Side-chain replacements in a nanobody against a bacteriophage related protein

The starting design is a nanobody (VHH) of 118 residues, modelled against the strands and adjoining loops of its target, a bacteriophage related protein.

Target sequence: MAEMLQGKNKVLLFRLLNESTNEAAKLVFQTEHTFSYSRALDRIITKDGTIVKVGELESEVSIEAIQSKDDPVREMLESAVKKGEKIELWEVTVDESLKEGDKYPAVYAQGYLDSWESAANAEEQATVSSNFIVELEPQVGMATLTTEQEEAVQYVFQDTVVEEGSVNE

Starting nanobody: EVQLVESGGGLVQPGGSLTLSCAASGSIHSLYPMAWYRQAPGKKRELVAGIIYDGGTKYADSVKGRFTISRDNAKNSVYLQMNSLRAEDTAVYYCAVSDIFELDKFHWGQGTLVTVSS

The two are predicted to dock like this:
């Protein structure tokens, strides 16, 4: 019987590309994100019929997150949008059934956040939304994490399991 | 496996110039950031210059205007042109590359010694 993949098992890590030789990538807690891939397709009519011209791959990641107080990673990302700085992004899949040794499935991309839209509502937690525009193509691999990253990832996974287990009381 | 081999170190007089080279072998990707670090006796290893695939660069304040980093993606090589050398530039210089999937480490070369006699 196939196991269902849960979206909550995926986390995002970010780093300014300029700091890639000085800093470790840092986890941002998000509620949702979506990788999207597309190509423009142009139909060209010729005397022999319609041909299709295939454009370049376009990749982006939509991101929605709940703002946390005193989160320097969010401050870094907002600043990067304002300054137009290039960012590294990792999507890490925290799923023991997909793990190979101490490595997690991961997708890596470089690009830019095109926006930083903060919303505050007295009755709801503040939220942030953005789109990450991927430059070139995402790279797929198996990642080893720092001890600090591993602990943060495992903490998120543990919270998810506890919430599911509390359905009965 | 990524391997890095530095060359070009040596003894030079103050005000002189050297070019350091770093050849990378194995599986590297043009997206991997590359850098030069240095470590003087009794000091921590410090970033000297970094370079990304599209030619963007970063320099330590102490070397701006004197050092230039460049890379040749076709040769998997990075270079550090060092001009107007000073005694305080004396150090072992290391090439480094950041593997995008080994987040817990850098790949380092063995180092090349630069001595600026004073």
């Amino acid at each position: 019987m196939a196991e269902m993949l849960q979206g909550k098992n995926k986390v995002l890590l970010f780093r300014l590309l300029n700091e890639s030789t000085n800093e470790a990538a840092k986890l941002v807690f998000q509620t949702e994100h979506t990788f999207s891939y597309s190509r423009a397709l142009d139909r060209i009519i010729t005397k022999d019929g319609t041909i299709v011209k295939v454009g370049e791959l376009e990749s982006e990641v939509s991101i929605e997150a709940i703002q946390s107080k005193d989160d320097p990673v969010r401050e870094m990302l907002e600043s990067a949008v304002k300054k137009g700085e290039k960012i590294e992004l990792w999507e890490v899949t925290v799923d023991e059934s997909l793990k190979e040794g101490d490595k997690y499935p991961a997708v890596y991309a470089q690009g830019y956040l095109d926006s930083w839209e903060s919303a505050a509502n007295a009755e709801e937690q503040a939220t942030v939304s953005s789109n990450f525009i991927v430059e070139l193509e995402p790279q797929v691999g198996m990642a080893t994490l720092t001890t600090e990253q591993e602990e943060a990832v495992q903490y998120v996974f543990q919270d998810t399991v506890v919430e599911e287990g509390s359905v009965n009381e | 496996e990524v391997q890095l081999v530095e060359s070009g170190g040596g003894l030079v007089q103050p005000g002189g110039s050297l070019t350091l080279s770093c050849a990378a072998s194995g599986s590297i990707h043009s997206l991997y950031p590359m850098a030069w670090y240095r470590q003087a006796p009794g000091k921590k290893r410090e970033l000297v210059a970094g370079i990304i695939y599209d030619g963007g660069t970063k320099y330590a304040d102490s070397v701006k205007g004197r050092f230039t980093i460049s890379r040749d993606n076709a040769k998997n090589s990075v270079y550090l042109q060092m001009n107007s050398l000073r005694a305080e530039d004396t150090a072992v210089y290391y090439c480094a590359v950041s593997d995008i999937f080994e987040l817990d480490k850098f790949h380092w070369g063995q180092g090349t010694l630069v001595t600026v006699s004073s």

All structures and effects on binding described here are computed, and none has been tested by experiment. Numbering runs sequentially along each chain and follows no antibody scheme.

In the binder's CDR3, Ile100 lies against target Tyr108 and Gln139, Phe101 spreads over the neighbouring strand surface, and Leu103 rests on target Trp90. CDR2 reaches target Leu17 and Lys86, while CDR1 and the framework meet the target loop carrying Ser20 and Thr21. This design is the first baseline. Each mutant is made from the current baseline and succeeds it only if predicted to be better.

1. D54N/E102L removes two negative charges from the binder: Asp54 forms a salt bridge with target Lys86, and Glu102 grazes target Thr144. The modelled interaction gets weaker, and the baseline stands. The mutant has no reliable pose from which to read contacts. Losing the ion pair is a plausible cost, since asparagine has the shape of aspartate without its charge.

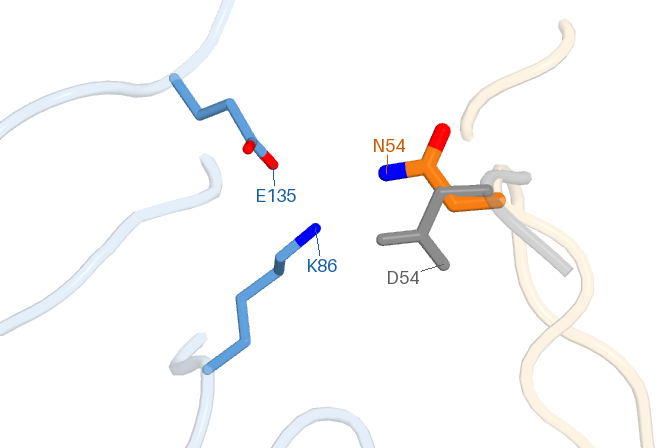
D54N beside target Lys86 and Glu135, with the old side chain in gray, the new one in orange and target residues in blue. Each close-up shows one of several predicted models, with close polar atoms joined by dashes; the discussion ignores those that don't recur across predictions.

2. E102D/F106Y shortens Glu102, at the edge of target Thr144, and adds a hydroxyl to Phe106, which lies on target Thr21. The pair is predicted to be deleterious. The binder's placement becomes uncertain, and the old contacts offer no clear explanation for the cost of such conservative changes.

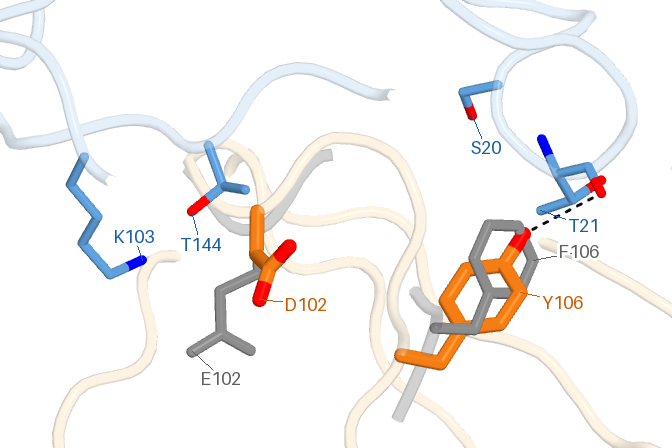
F106Y and E102D with target Ser20, Thr21, Lys103 and Thr144.

3. S98Q/L103Y enlarges two CDR3 residues. Ser98 lightly touches target Arg15 and Ser20, while Leu103 sits against target Trp90 and Leu145 and pairs its backbone with that of Thr144. The change is predicted to be damaging. No dependable pose emerges, possibly because the larger side chains crowd the interface.

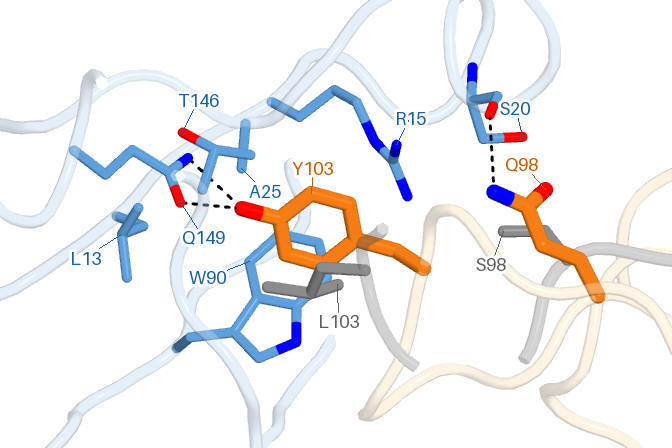
L103Y and S98Q among target residues including Arg15, Ser20 and Trp90.

4. I52T/I100L alters Ile52, which contacts target Leu17, and Ile100, which touches target Tyr108 and Gln139 and hydrogen-bonds through its backbone to Trp90. The modelled interaction gets stronger, and this mutant becomes the baseline. Thr52 and Leu100 keep the same partners, and binder Lys58 gains contact with target Asn22. A subtle improvement in fit may be responsible, though it cannot be assigned to either replacement.

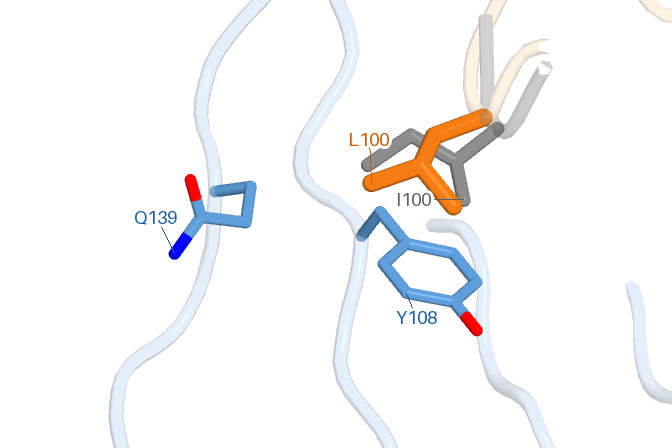
I100L beside target Tyr108 and Gln139.

5. T52A/K58R changes Thr52, on target Leu17, and Lys58, which forms a salt bridge with target Glu19 and touches Asn22. The predicted effect is deleterious. Ala52 still reaches Leu17 and Arg58 keeps the salt bridge, but target Asn22 loses contact with binder positions 58 and 47. Binder Tyr53 also gives up its hydrogen bonds to target Lys86 and Glu135. These losses suggest a shift of CDR2 that new contacts from binder His29 and Asp104 do not offset.

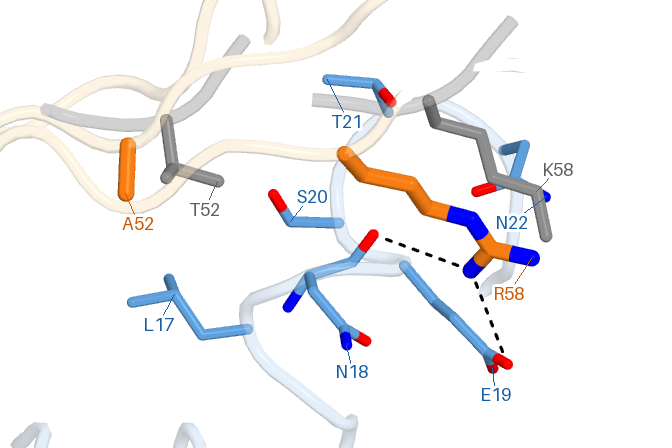
K58R and T52A along the target segment from Leu17 to Asn22.

6. H29T/L103N replaces His29, now only brushing target Gln139, and Leu103, which lies on target Trp90 and Leu145. The modelled interaction gets much weaker, with no trustworthy pose. Because His29 makes so little contact, the likelier cause is the polar amide of Asn103 facing a hydrophobic surface.

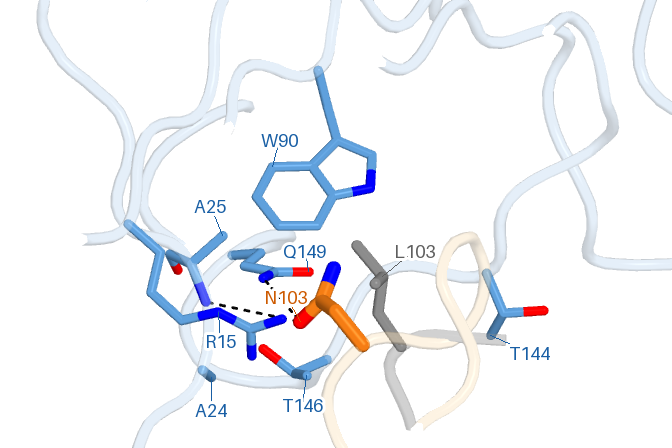
L103N with target residues including Ala25, Trp90 and Thr144.

7. D54M/F101A exchanges Asp54, the partner of target Lys86, and Phe101, which covers target Ala106, Tyr108, Gln139 to Gly141 and Ala143 and pairs with the Thr144 backbone. This mutant is predicted to be severely damaging and cannot be placed with confidence. Methionine cannot form the salt bridge, and a methyl group cannot cover the area of a phenyl ring, so both replacements may contribute.

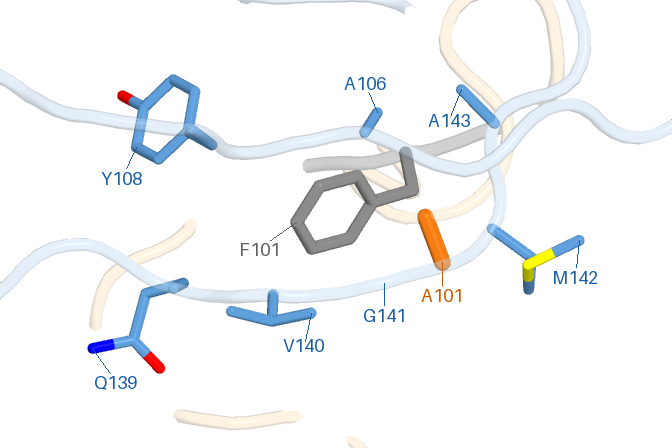
F101A laid onto the baseline pose, with target Ala106, Tyr108 and Gln139 to Ala143.

8. F101V/L103F takes the ring from Phe101, on the target strands, and puts one in place of Leu103, on target Trp90. The result is predicted to be strongly deleterious. Although the new contacts are unresolved, the two sites appear to need different shapes: valine may underfill the first while phenylalanine overfills the second.

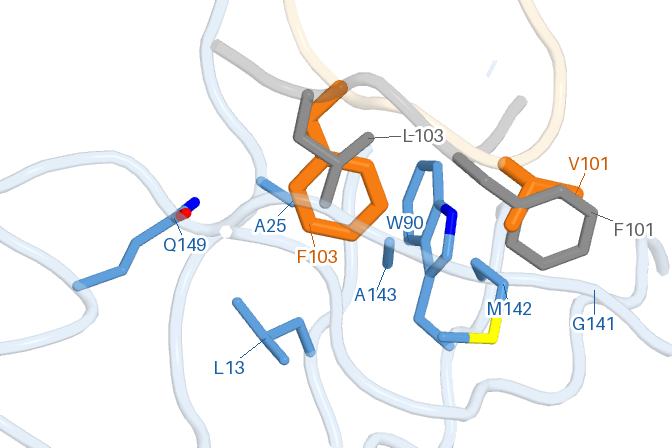
F101V and L103F near target residues including Trp90, Gly141, Met142 and Ala143.

9. E102R/L103M/D104S changes three consecutive residues. Glu102 skims target Lys103 and Thr144, binder Leu103 contacts target Trp90 and Leu145, and Asp104 hydrogen-bonds to target Thr144. The modelled interaction becomes far weaker, and no settled pose is found. Removing two acids and adding a base may make the loop less suited to a surface bearing lysine and arginine, and flexible methionine may fit less snugly.

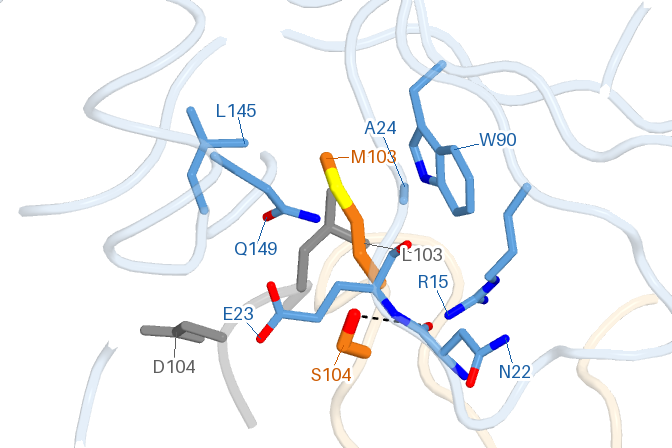
L103M and D104S with target residues including Arg15, Trp90, Leu145 and Gln149.

10. T52N/G56R/L103P affects Thr52 on target Leu17, Gly56, which has no consistent partner, and Leu103, whose backbone bonds to target Thr144. The combination is predicted to be highly damaging and leaves the binding geometry undefined. Proline is a reasonable suspect, since it lacks an amide hydrogen and restricts the backbone where the two chains pair, but its effect is not isolated.

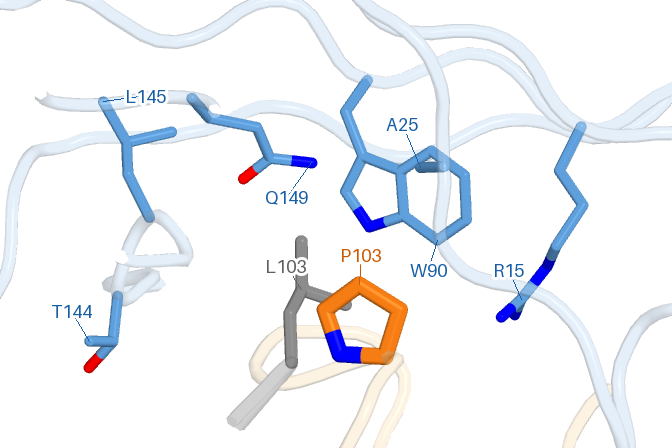
L103P with target residues including Trp90, Thr144 and Leu145.

11. D54G/F101R again changes the acid paired with target Lys86 and the ring lying over target Tyr108 and Gly141. A much weaker modelled interaction results, without a reliable pose. Glycine offers Lys86 no counter-charge, and arginine probably pays a penalty for shedding water where the nonpolar ring sat.

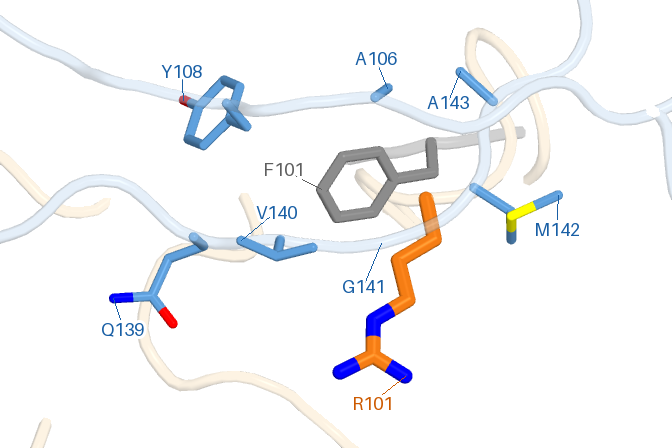
F101R beside target Ala106, Tyr108 and Gln139 to Ala143.

12. Y32D/Y53I/L103I involves all three CDRs. Tyr32 has no lasting contact, Tyr53 hydrogen-bonds to target Lys86 and Glu135 and touches Gln110 and Leu136, and Leu103 rests on target Trp90 and Leu145. The set is predicted to be advantageous and is carried into the baseline. Ile103 keeps Trp90 and the backbone bond to target Thr144 while trading Leu145 for Ala143. Binder Ser30 gains a hydrogen bond to target Gln139, and binder Pro33 and Leu47 settle on target Thr21 as contacts with Asn22 lapse. However, Ile53 only grazes Gln110, and Asp32 lies near the like charge of target Glu88. A modest reseating of the binder may outweigh these apparent costs.

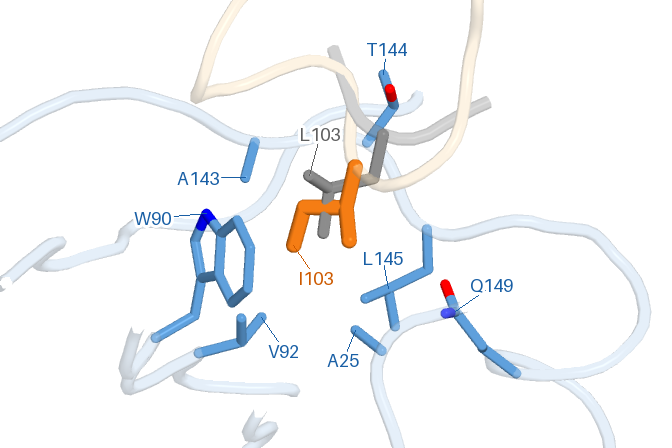
L103I among target residues including Trp90, Val92, Ala143 and Leu145.

13. T52I/F101R/D104Y replaces Thr52 on target Leu17, Phe101 on the target strands, and Asp104. In the new baseline, Asp104 forms a salt bridge with target Arg15, lies against Ala24 and Ala25, and hydrogen-bonds to Gln149 and the Ala25 backbone. The mutant is predicted to be severely deleterious. Its placement is uncertain, but it probably sacrifices both the aromatic packing and this polar network.

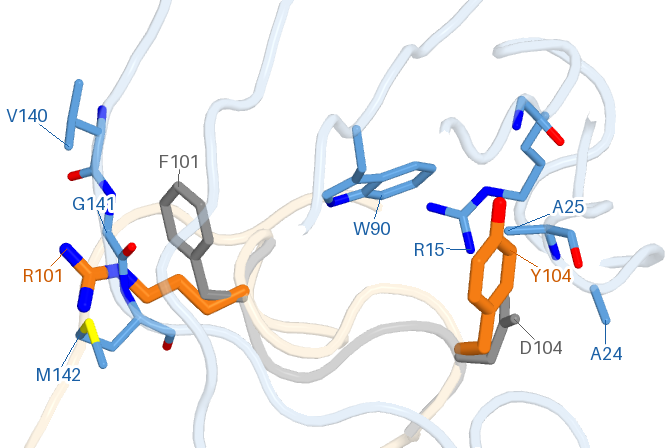
D104Y and F101R laid onto the baseline pose, with target residues including Arg15, Ala25, Trp90 and Gly141.

14. S30R/I53Y/I103L changes Ser30, hydrogen-bonded to target Gln139, and restores the starting residues in place of Ile53, near target Gln110, and Ile103, on target Trp90 and Ala143. The modelled interaction gets much weaker. Arg30 scarcely reaches Gln139, and Tyr53 does not recover its former bonds. Leu103 keeps Trp90 and its backbone pairing but meets target Gln149 instead of Ala143, and binder Asp104 loses its salt bridge to target Arg15. Isoleucine at 103 may therefore help position its neighbour, although the loss at position 30 could matter as much.

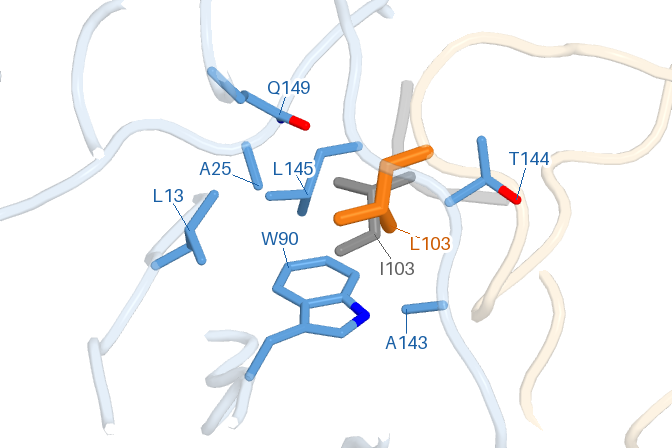
I103L with target residues including Trp90, Ala143 and Gln149.

15. G50L/I103F adds bulk at Gly50, just within reach of target Thr21, and at Ile103, against target Trp90 and Ala143. The pair is predicted to be very damaging, and no convincing pose remains. Crowding at either site is plausible, and would agree with mutant 8, which also carries Phe103.

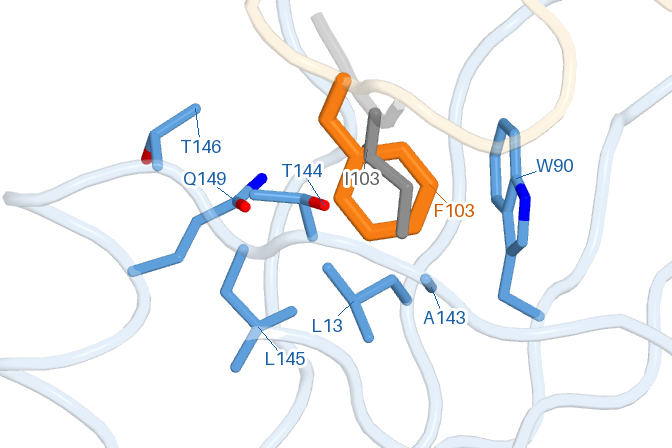
I103F beside target residues including Leu13, Trp90 and Ala143.

16. D32L/D104E removes the binder acid near target Glu88 and lengthens the one held by target Arg15, Ala25 and Gln149. The modelled interaction weakens sharply, and the new contacts cannot be established. Any relief of charge repulsion seems insufficient. The extra methylene of glutamate may push the carboxylate out of its network, or Asp32 may be more useful than it looks.

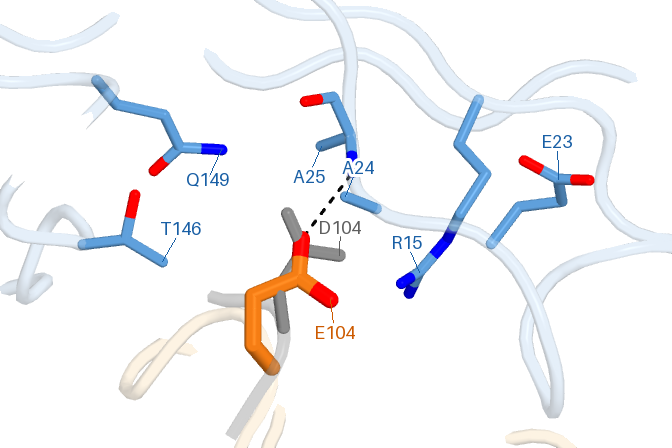
D104E with target residues including Arg15, Ala24, Ala25 and Gln149.

17. F101L/F106V makes two aromatic residues aliphatic: Phe101, spanning target Ala106, Tyr108 and Gln139 to Ala143, and Phe106, now at the fringe of target Ser20 and Thr21. The predicted effect is strongly deleterious, with no secure pose. Since Phe101 has much the broader contact, the result suggests that hydrophobicity there cannot substitute for a large, flat ring.

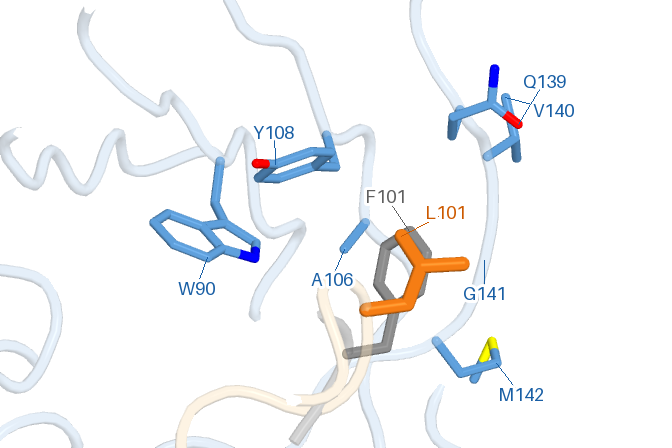
F101L beside target Trp90, Ala106, Tyr108 and Gln139 to Met142.

18. K58T/L100I replaces Lys58, which forms a salt bridge with target Glu19 and bonds to the Asn18 backbone, and Leu100, which touches target Tyr108 and bonds through its backbone to Trp90. The pair is predicted to be beneficial and is kept. Thr58 only brushes Asn18, while Ile100 retains both contacts and adds target Gln139. Binder Asp32 gains hydrogen bonds to target Arg15 and Ser20, and Ile53 reaches target Leu17, although Tyr37 loses its bond to the target Thr21 backbone. Releasing the lysine may let CDR1 and CDR2 settle more favourably. Opposite exchanges at position 100 accompany gains here and in mutant 4, so neither isomer is shown to be superior.

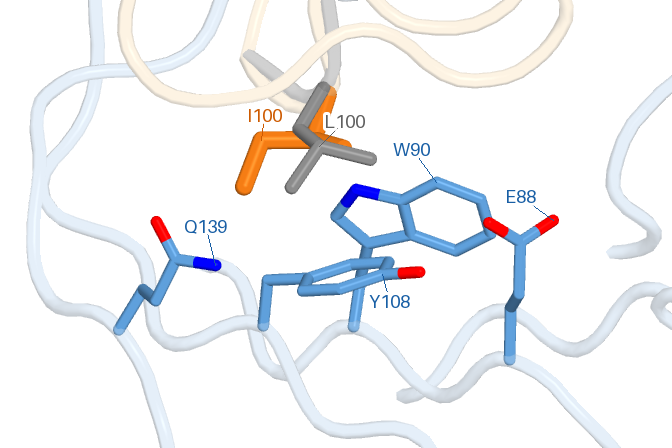
L100I with target Glu88, Trp90, Tyr108 and Gln139.

Mutant 18 is the best design of the series, with a modelled interaction far stronger than that of the start and a confidently predicted interface. Its net replacements are Y32D/I52T/Y53I/K58T/L103I.

Final nanobody: EVQLVESGGGLVQPGGSLTLSCAASGSIHSLDPMAWYRQAPGKKRELVAGITIDGGTTYADSVKGRFTISRDNAKNSVYLQMNSLRAEDTAVYYCAVSDIFEIDKFHWGQGTLVTVSS

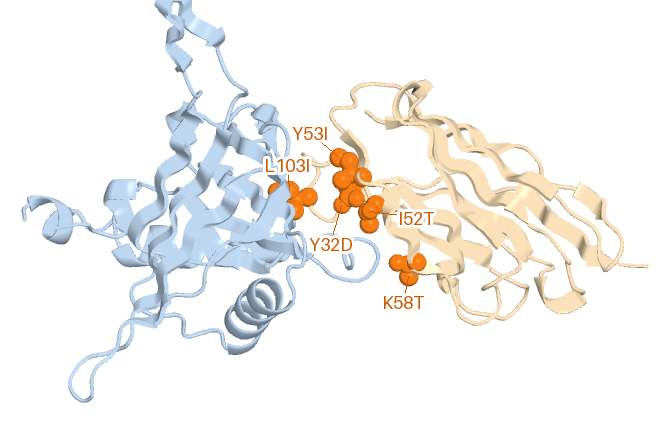
The final complex, with the target in pale blue, the binder in pale orange and side chains that differ from the start as orange spheres.

Every mutant combines replacements, so the preferences of single positions remain inferences. The predictions favor a CDR3 that pairs its backbone with target Thr144 and presents closely fitted side chains: isoleucine or leucine at 100 against target Tyr108, phenylalanine at 101 across the strands, isoleucine at 103 on target Trp90, and aspartate at 104 facing target Arg15 and Gln149. Around this core they favor binder Asp54 opposite target Lys86, Thr52 and Ile53 on target Leu17, and short polar residues in CDR1, with Ser30 bonding to target Gln139 and Asp32 to target Arg15 and Ser20.

The changes to avoid are smaller or charged residues at binder position 101, aromatic, polar or proline residues at 103, loss of the acid at 54, and replacement of Asp104, even by glutamate. The polar contacts of binder Tyr53 and Lys58, by contrast, appear dispensable when the rest of the modelled interface fits well.